# Tuning an antibody Fv against cytidine deaminase

The starting design is an antibody Fv that sits against a helix, a strand and nearby loops of its target, cytidine deaminase.

Target: MAETEPAETASDEELLELARAARTGAYAPYSSFRVGAALGTADGRVFTGANVENASMPAGVCAERVAVPQAIMAGATELMVIAVAGDGDGPCLPCGICRQVLYEFSPALRVLATGVSGATAEFVLEHDLLPNAFGPADLR

Starting design: VH: EVQLQESGPSLVKPSQTLSLTCSVTGDSVTSKGWSWIRKFPGNKLEYMGYINYDGYTYYHPSLKSRISITRDTSKNQYYLQLNSVTTEDTATYYCARETLLYWGQGTSVTVSS VL: DIVLTQSPATLSVTPGDSVSLSCRASQSIGFQLHWYQQKSHESPRLLIKYSILRVSGIPSRFSGSGSGTDFTLSINSVETEDFGMYFCQQLLNELTTFGGGTKLEIK

Predicted structure:
Amino acid sequence: MAETEPAETASDEELLELARAARTGAYAPYSSFRVGAALGTADGRVFTGANVENASMPAGVCAERVAVPQAIMAGATELMVIAVAGDGDGPCLPCGICRQVLYEFSPALRVLATGVSGATAEFVLEHDLLPNAFGPADLR
Amino acid sequence: EVQLQESGPSLVKPSQTLSLTCSVTGDSVTSKGWSWIRKFPGNKLEYMGYINYDGYTYYHPSLKSRISITRDTSKNQYYLQLNSVTTEDTATYYCARETLLYWGQGTSVTVSS
Amino acid sequence: DIVLTQSPATLSVTPGDSVSLSCRASQSIGFQLHWYQQKSHESPRLLIKYSILRVSGIPSRFSGSGSGTDFTLSINSVETEDFGMYFCQQLLNELTTFGGGTKLEIK
Repeated sequence: MAETEPAETASDEELLELARAARTGAYAPYSSFRVGAALGTADGRVFTGANVENASMPAGVCAERVAVPQAIMAGATELMVIAVAGDGDGPCLPCGICRQVLYEFSPALRVLATGVSGATAEFVLEHDLLPNAFGPADLR
Repeated sequence: EVQLQESGPSLVKPSQTLSLTCSVTGDSVTSKGWSWIRKFPGNKLEYMGYINYDGYTYYHPSLKSRISITRDTSKNQYYLQLNSVTTEDTATYYCARETLLYWGQGTSVTVSS
Repeated sequence: DIVLTQSPATLSVTPGDSVSLSCRASQSIGFQLHWYQQKSHESPRLLIKYSILRVSGIPSRFSGSGSGTDFTLSINSVETEDFGMYFCQQLLNELTTFGGGTKLEIK
């Protein structure tokens, strides 16, 4: 049994809390469905995002796709865990585009999904959400 | 438990090189990033830079021409070198683990002729 | 450079008072802000991480709030051991910076 100590990086539950807090930054006038994301990187930083809808639906940006570029531009490229919190009752999973964006940088990424009920689900990206994916190794 | 302890001179003359050592116990210098921070008279904190687990270093732009952070894995220590010091480098110097949860106790350095 | 402006510079209170300390960022930093306490002759101690998360072992009278550019550290019912300096730190990029600090002192 692991002993409790002051966490240097955000724990899974802390990332879920940050993801829920990030939902308040969403721009979702068309669906009224907010999603927040909190992306933990190996250096202990956390990058958050919320969905930004658009009247032209394909131009919308998911919470995950707001968070990932911030981490990359800040030089925090080793992505460890992402928490995603939606306004629905059950766990809010990343969409297909977001799964591919996450895969580019971290095939082994752990994904934590939750909703308003508080139920959570945990996945490993390359095993559970995007098996047999096309990635950087396929282009070298 | 991670512990960090700074050591080095308390007085350095202008134009000389300031060299400080941080001794780490309870963790390995190759498993995390390790930082140097200083506190000036007047309580202003400045992040000086770090050395990461893989040896990558980052330095504050204002110090980049004068600073070097290195490590010795066999001694579990990492080091600060600051060249060409002036009286404006007088400060309390801290070593810390990169996420700044664990800090050393600090060592006071005066630069004076 | 991201500049953090802390206010007030000094806050004089009686034990039992509740206080709020402000940190304002020159650009949005999301939740990428830590709060530290530094008592005389001690190293800084992390109180609040990522703006809103209290570190394990920190008394519940400490709380943090805010995101983007405006951040607050709140201390409900100040105790005598709380007097000292308080600093915010931004973590958005590799050039991490600190605020100028707020001194919490006994009235």

All structures and binding outcomes here come from computation, not measurement. Numbering is sequential along each chain.

Light-chain F31, Y50, I52 and L53 gather around target L18 on the helix, while light-chain Q32, L91 and L92 meet the strand at target R45 and V46. Light-chain K49 forms a salt bridge with target E14, and heavy-chain R97, T99 and L101 surround target E8.

## Light-chain L53->I

Problem: L53 in CDR-L2 rests against target E14, E17 and L18. What does its isomer do there?

Solution: Predicted affinity is higher, and this candidate becomes the working design. Isoleucine touches the same residues, so the contacts alone do not explain the gain.

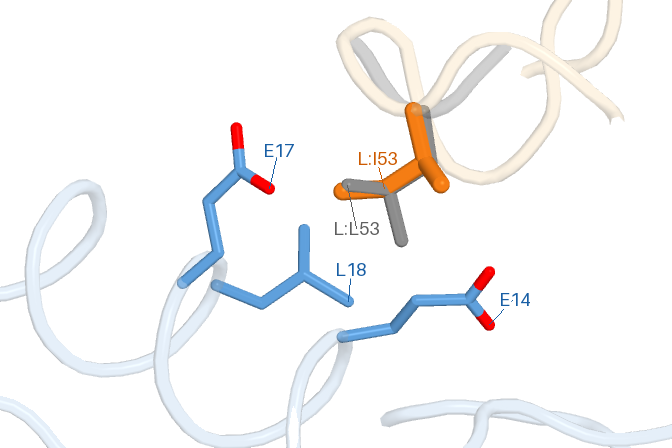
Light-chain L53->I, with the old side chain gray, the new one orange, and target E14, E17 and L18 blue. Each close-up shows one of several predicted models, with close polar atoms joined by dashes; the description keeps to bonds found in a majority of the models.

## Light-chain Y50->E

Problem: Y50 in CDR-L2 lies against target A10, L18 and V46 and hydrogen-bonds to the G44 backbone. How does glutamate compare?

Solution: It comes out behind in the prediction, so Y50 stays. Glutamate keeps target L18 and V46 but loses A10 and the hydrogen bond. A charge probably suits this nonpolar patch poorly.

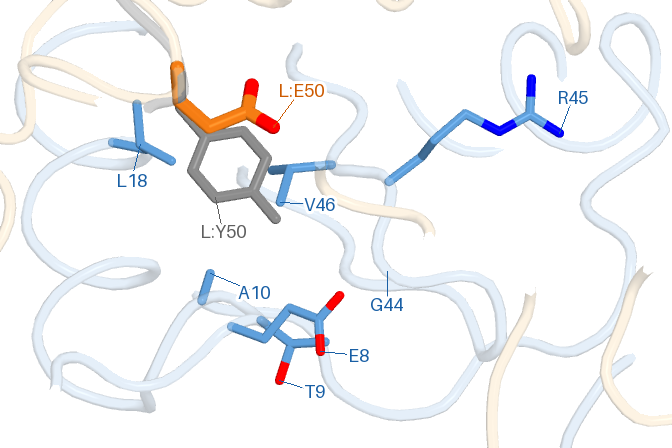
Light-chain Y50->E beside target A10, L18, G44 and V46.

## Light-chain Q32->N/L92->Y

Problem: Q32 in CDR-L1 touches target V46 and hydrogen-bonds to its backbone, while the backbone of L92 in CDR-L3 bonds to target R45. What follows from shortening one and enlarging the other?

Solution: Predicted affinity is essentially unchanged, and the pair is set aside. Both hydrogen bonds persist. N32 gives up packing against target V46 while Y92 reaches F47, possibly an even trade.

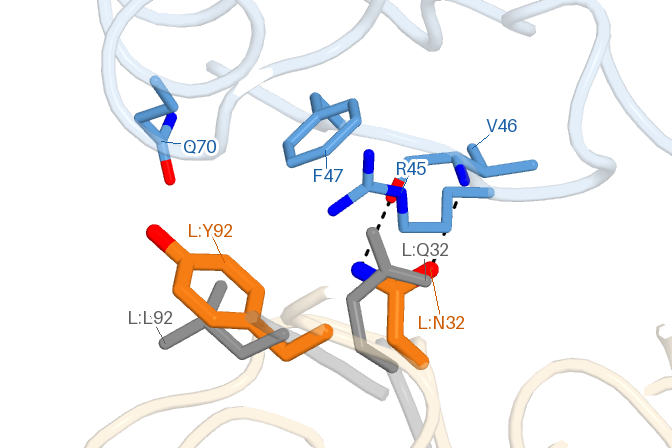
Light-chain Q32->N/L92->Y near target R45, V46 and F47.

## Light-chain I53->Y

Problem: I53 meets E14, E17 and L18 on the target helix. How does an aromatic ring fare here?

Solution: The candidate comes out far behind in the prediction, and I53 remains. No reliable binding arrangement emerges, so crowding by the ring is only a guess.

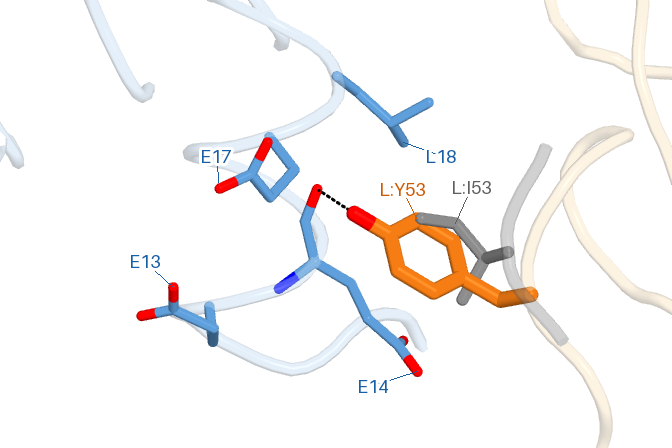
Light-chain I53->Y with target E14, E17 and L18.

## Heavy-chain Y53->R

Problem: Y53 in CDR-H2 hydrogen-bonds to target E78 in the starting model but has no consistent contact in the working design. What does arginine change?

Solution: Predicted affinity is higher, and R53 joins the working design. It only grazes target E78, though attraction between the opposite charges may help.

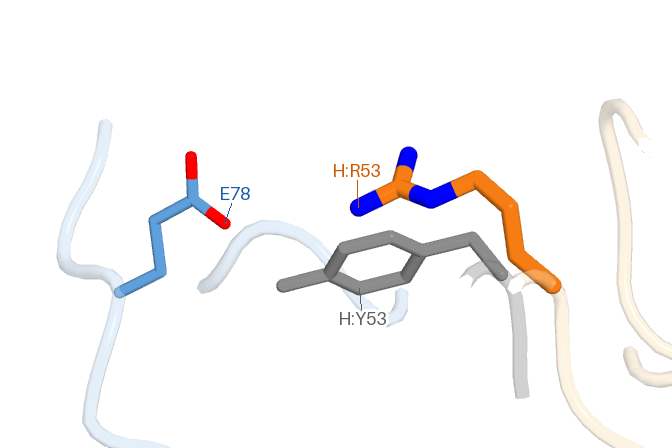
Heavy-chain Y53->R and target E78.

## Light-chain K49->T

Problem: Framework residue K49 pairs with target E14 and hydrogen-bonds to the A7 backbone. What happens with a short, neutral side chain?

Solution: Predicted affinity is far lower, so K49 is retained. Threonine holds neither partner, and the binder also loses contacts with target A10, R45 and V46. Lysine seems to anchor the surrounding interface.

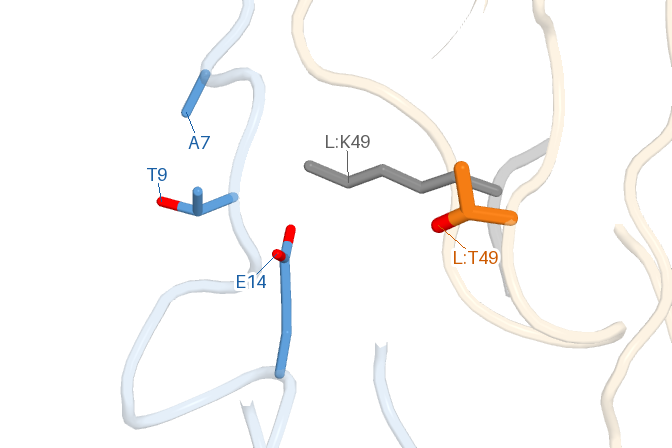
Light-chain K49->T near target A7, T9 and E14.

## Heavy-chain T99->D

Problem: T99 in CDR-H3 leans on target E8. How does aspartate do in its place?

Solution: This candidate comes out behind in the prediction and is dropped. D99 still touches target E8, and the binder shifts, plausibly because the negative charges repel.

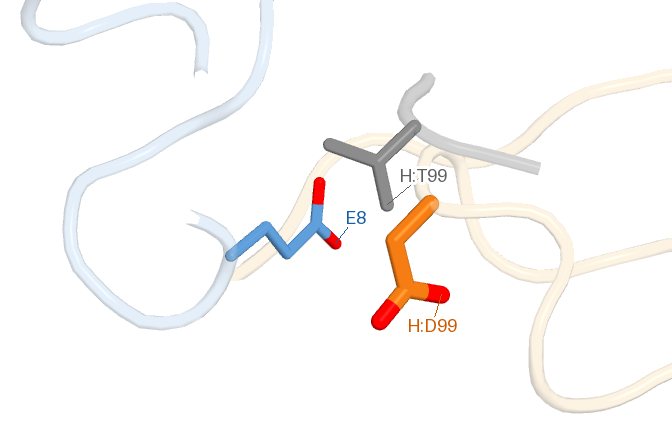
Heavy-chain T99->D beside target E8.

## Heavy-chain L101->Q/light-chain Y50->L

Problem: Heavy-chain L101 in CDR-H3 touches target P6 and E8, and light-chain Y50 covers target A10, L18, G44 and V46. What if they become glutamine and leucine?

Solution: Together they give far lower predicted affinity, and neither is kept. Q101 touches target A7 instead, while L50 retains only L18 and V46. Like glutamate, leucine lacks tyrosine's bond to target G44, but either mutation could be responsible.

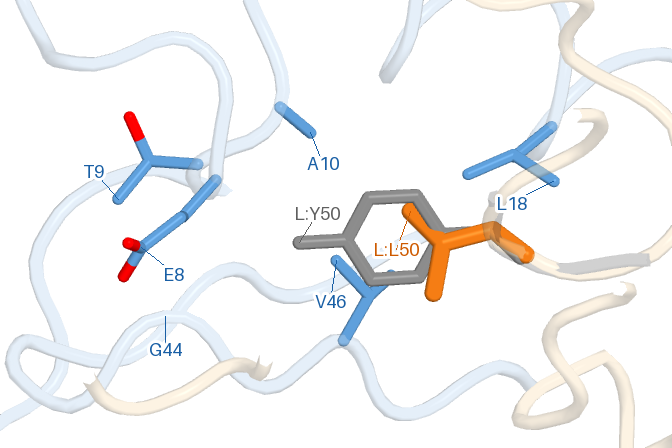
Light-chain Y50->L with target A10, L18, G44 and V46.

## Light-chain F31->H

Problem: F31 in CDR-L1 nestles among target L18, A21, A22 and T48. What does a smaller, polar ring do?

Solution: Histidine comes out behind in the prediction, leaving F31 in place. It keeps target L18 and hydrogen-bonds to T48 but loses both alanines. The bond apparently cannot repay the lost nonpolar contact.

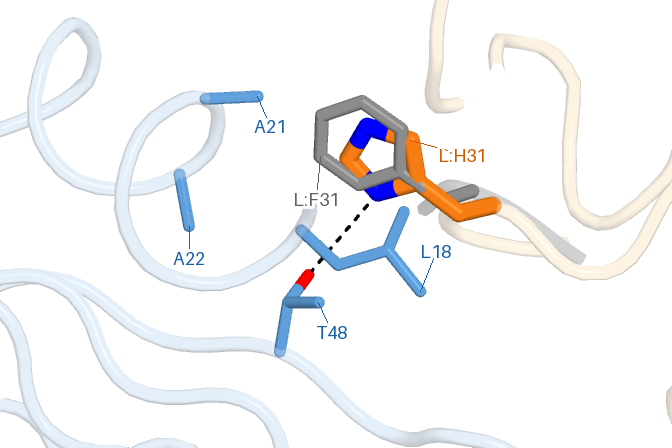
Light-chain F31->H among target L18, A21, A22 and T48.

## Light-chain F31->L

Problem: Against the same target residues, how does nonpolar leucine compare with F31?

Solution: Predicted affinity is far lower, and F31 again stays. Leucine merely brushes target L18 and T48. Taken with histidine, this suggests that the site rewards a large, flat ring beyond hydrophobicity alone.

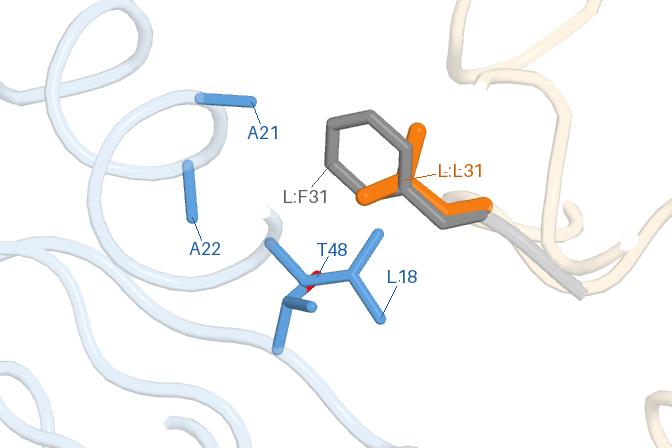
Light-chain F31->L among target L18, A21, A22 and T48.

## Light-chain V55->L

Problem: V55 in CDR-L2 has no lasting contact with the target. What comes of lengthening it?

Solution: The prediction is about level, so the working design keeps valine. Leucine finds no regular partner either, which probably explains the tie.

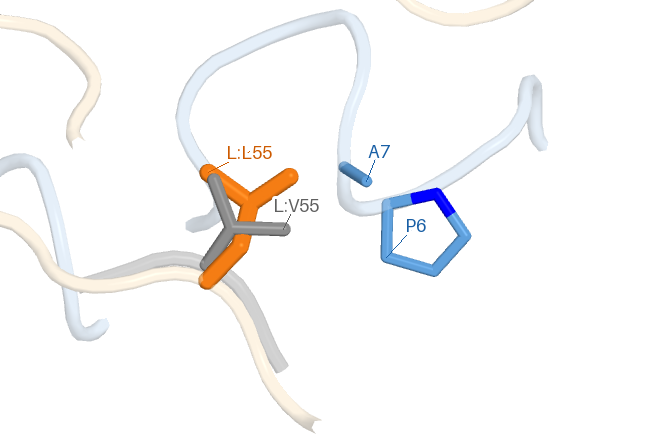
Light-chain V55->L with target P6 and A7.

## Light-chain G30->L/Q32->N

Problem: In CDR-L1, G30 makes no consistent target contact, while Q32 touches target R45 and V46 and bonds to the V46 backbone. How do leucine and asparagine fare together?

Solution: They come out ahead in the prediction, and both are carried forward. L30 reaches target F47 and Q70, while N32 keeps only the backbone bond. Elsewhere, heavy-chain K32 meets target E8, and heavy-chain T99 leaves E8 to bond with the D43 backbone. The leucine packing may drive the gain, but this candidate alone cannot separate the mutations.

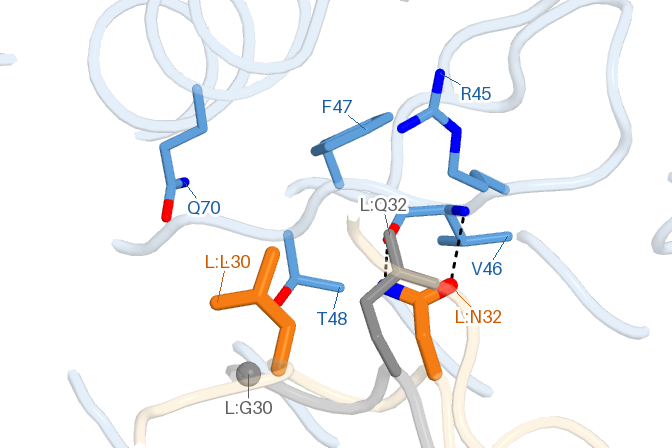
Light-chain G30->L/Q32->N near target R45, V46, F47 and Q70.

## Heavy-chain Y102->Q

Problem: Y102 in CDR-H3 lies against target E5 and P6. What is the effect of glutamine?

Solution: Predicted affinity is lower, so Y102 stays. Glutamine makes no stable contact, and heavy-chain T99 returns from target D43 to E8. Aromatic rings often stack well on proline, which may be what is lost.

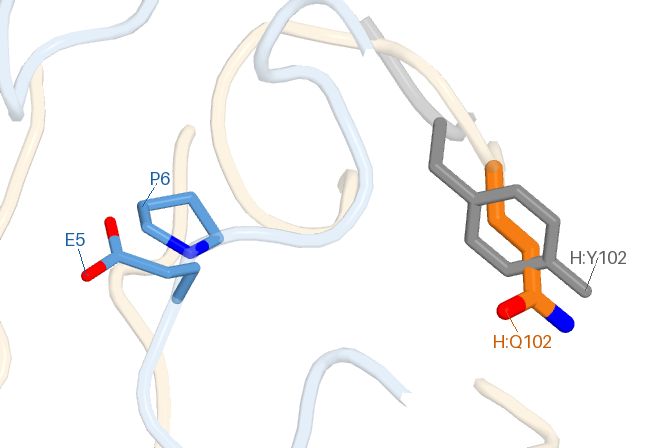
Heavy-chain Y102->Q beside target E5 and P6.

## Light-chain L30->G

Problem: L30 touches target F47 and Q70. What happens if glycine returns while light-chain N32 remains?

Solution: The reversal comes out behind in the prediction, and L30 is kept. Glycine loses both contacts. This isolates a contribution from leucine, probably through its packing, while any benefit from N32 remains unproven.

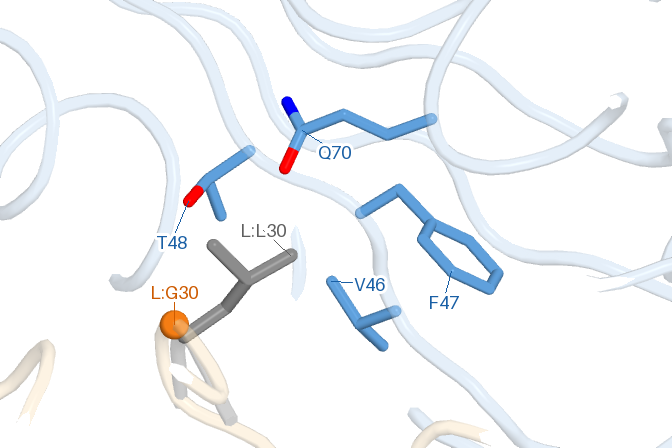
Light-chain L30->G with target F47 and Q70.

## The final design

The best design carries heavy-chain Y53->R and light-chain G30->L/Q32->N/L53->I. It comes out far ahead of the start in the prediction, with a confidently modelled interface in which heavy-chain R53 forms a salt bridge with target E78.

Final design: VH: EVQLQESGPSLVKPSQTLSLTCSVTGDSVTSKGWSWIRKFPGNKLEYMGYINRDGYTYYHPSLKSRISITRDTSKNQYYLQLNSVTTEDTATYYCARETLLYWGQGTSVTVSS VL: DIVLTQSPATLSVTPGDSVSLSCRASQSILFNLHWYQQKSHESPRLLIKYSIIRVSGIPSRFSGSGSGTDFTLSINSVETEDFGMYFCQQLLNELTTFGGGTKLEIK

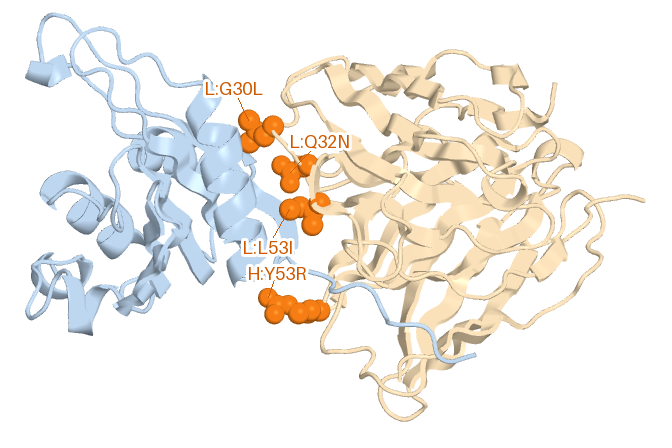
The final complex, with the target pale blue, the binder pale orange and the mutated side chains as orange spheres.

## What this target wants

Around target L18, the predictions favor closely fitted light-chain side chains: phenylalanine at 31, isoleucine at 53, and a tyrosine at 50 that both packs and hydrogen-bonds. Along the strand, they favor light-chain leucine at 30 against target F47, while either glutamine or asparagine at 32 supplies the bond to the V46 backbone.

Opposite the target's acidic residues, they favor positive charges: light-chain K49 for E14 and heavy-chain R53 for E78. Heavy-chain K32 and R97 also pair with target E8 in the model, though neither is tested by mutation. Beside target P6, tyrosine is preferred to glutamine at heavy-chain 102.

The predictions argue against acids at light-chain 50 or heavy-chain 99, tyrosine at light-chain 53, smaller replacements for light-chain F31, and trading light-chain K49 for a short, neutral residue.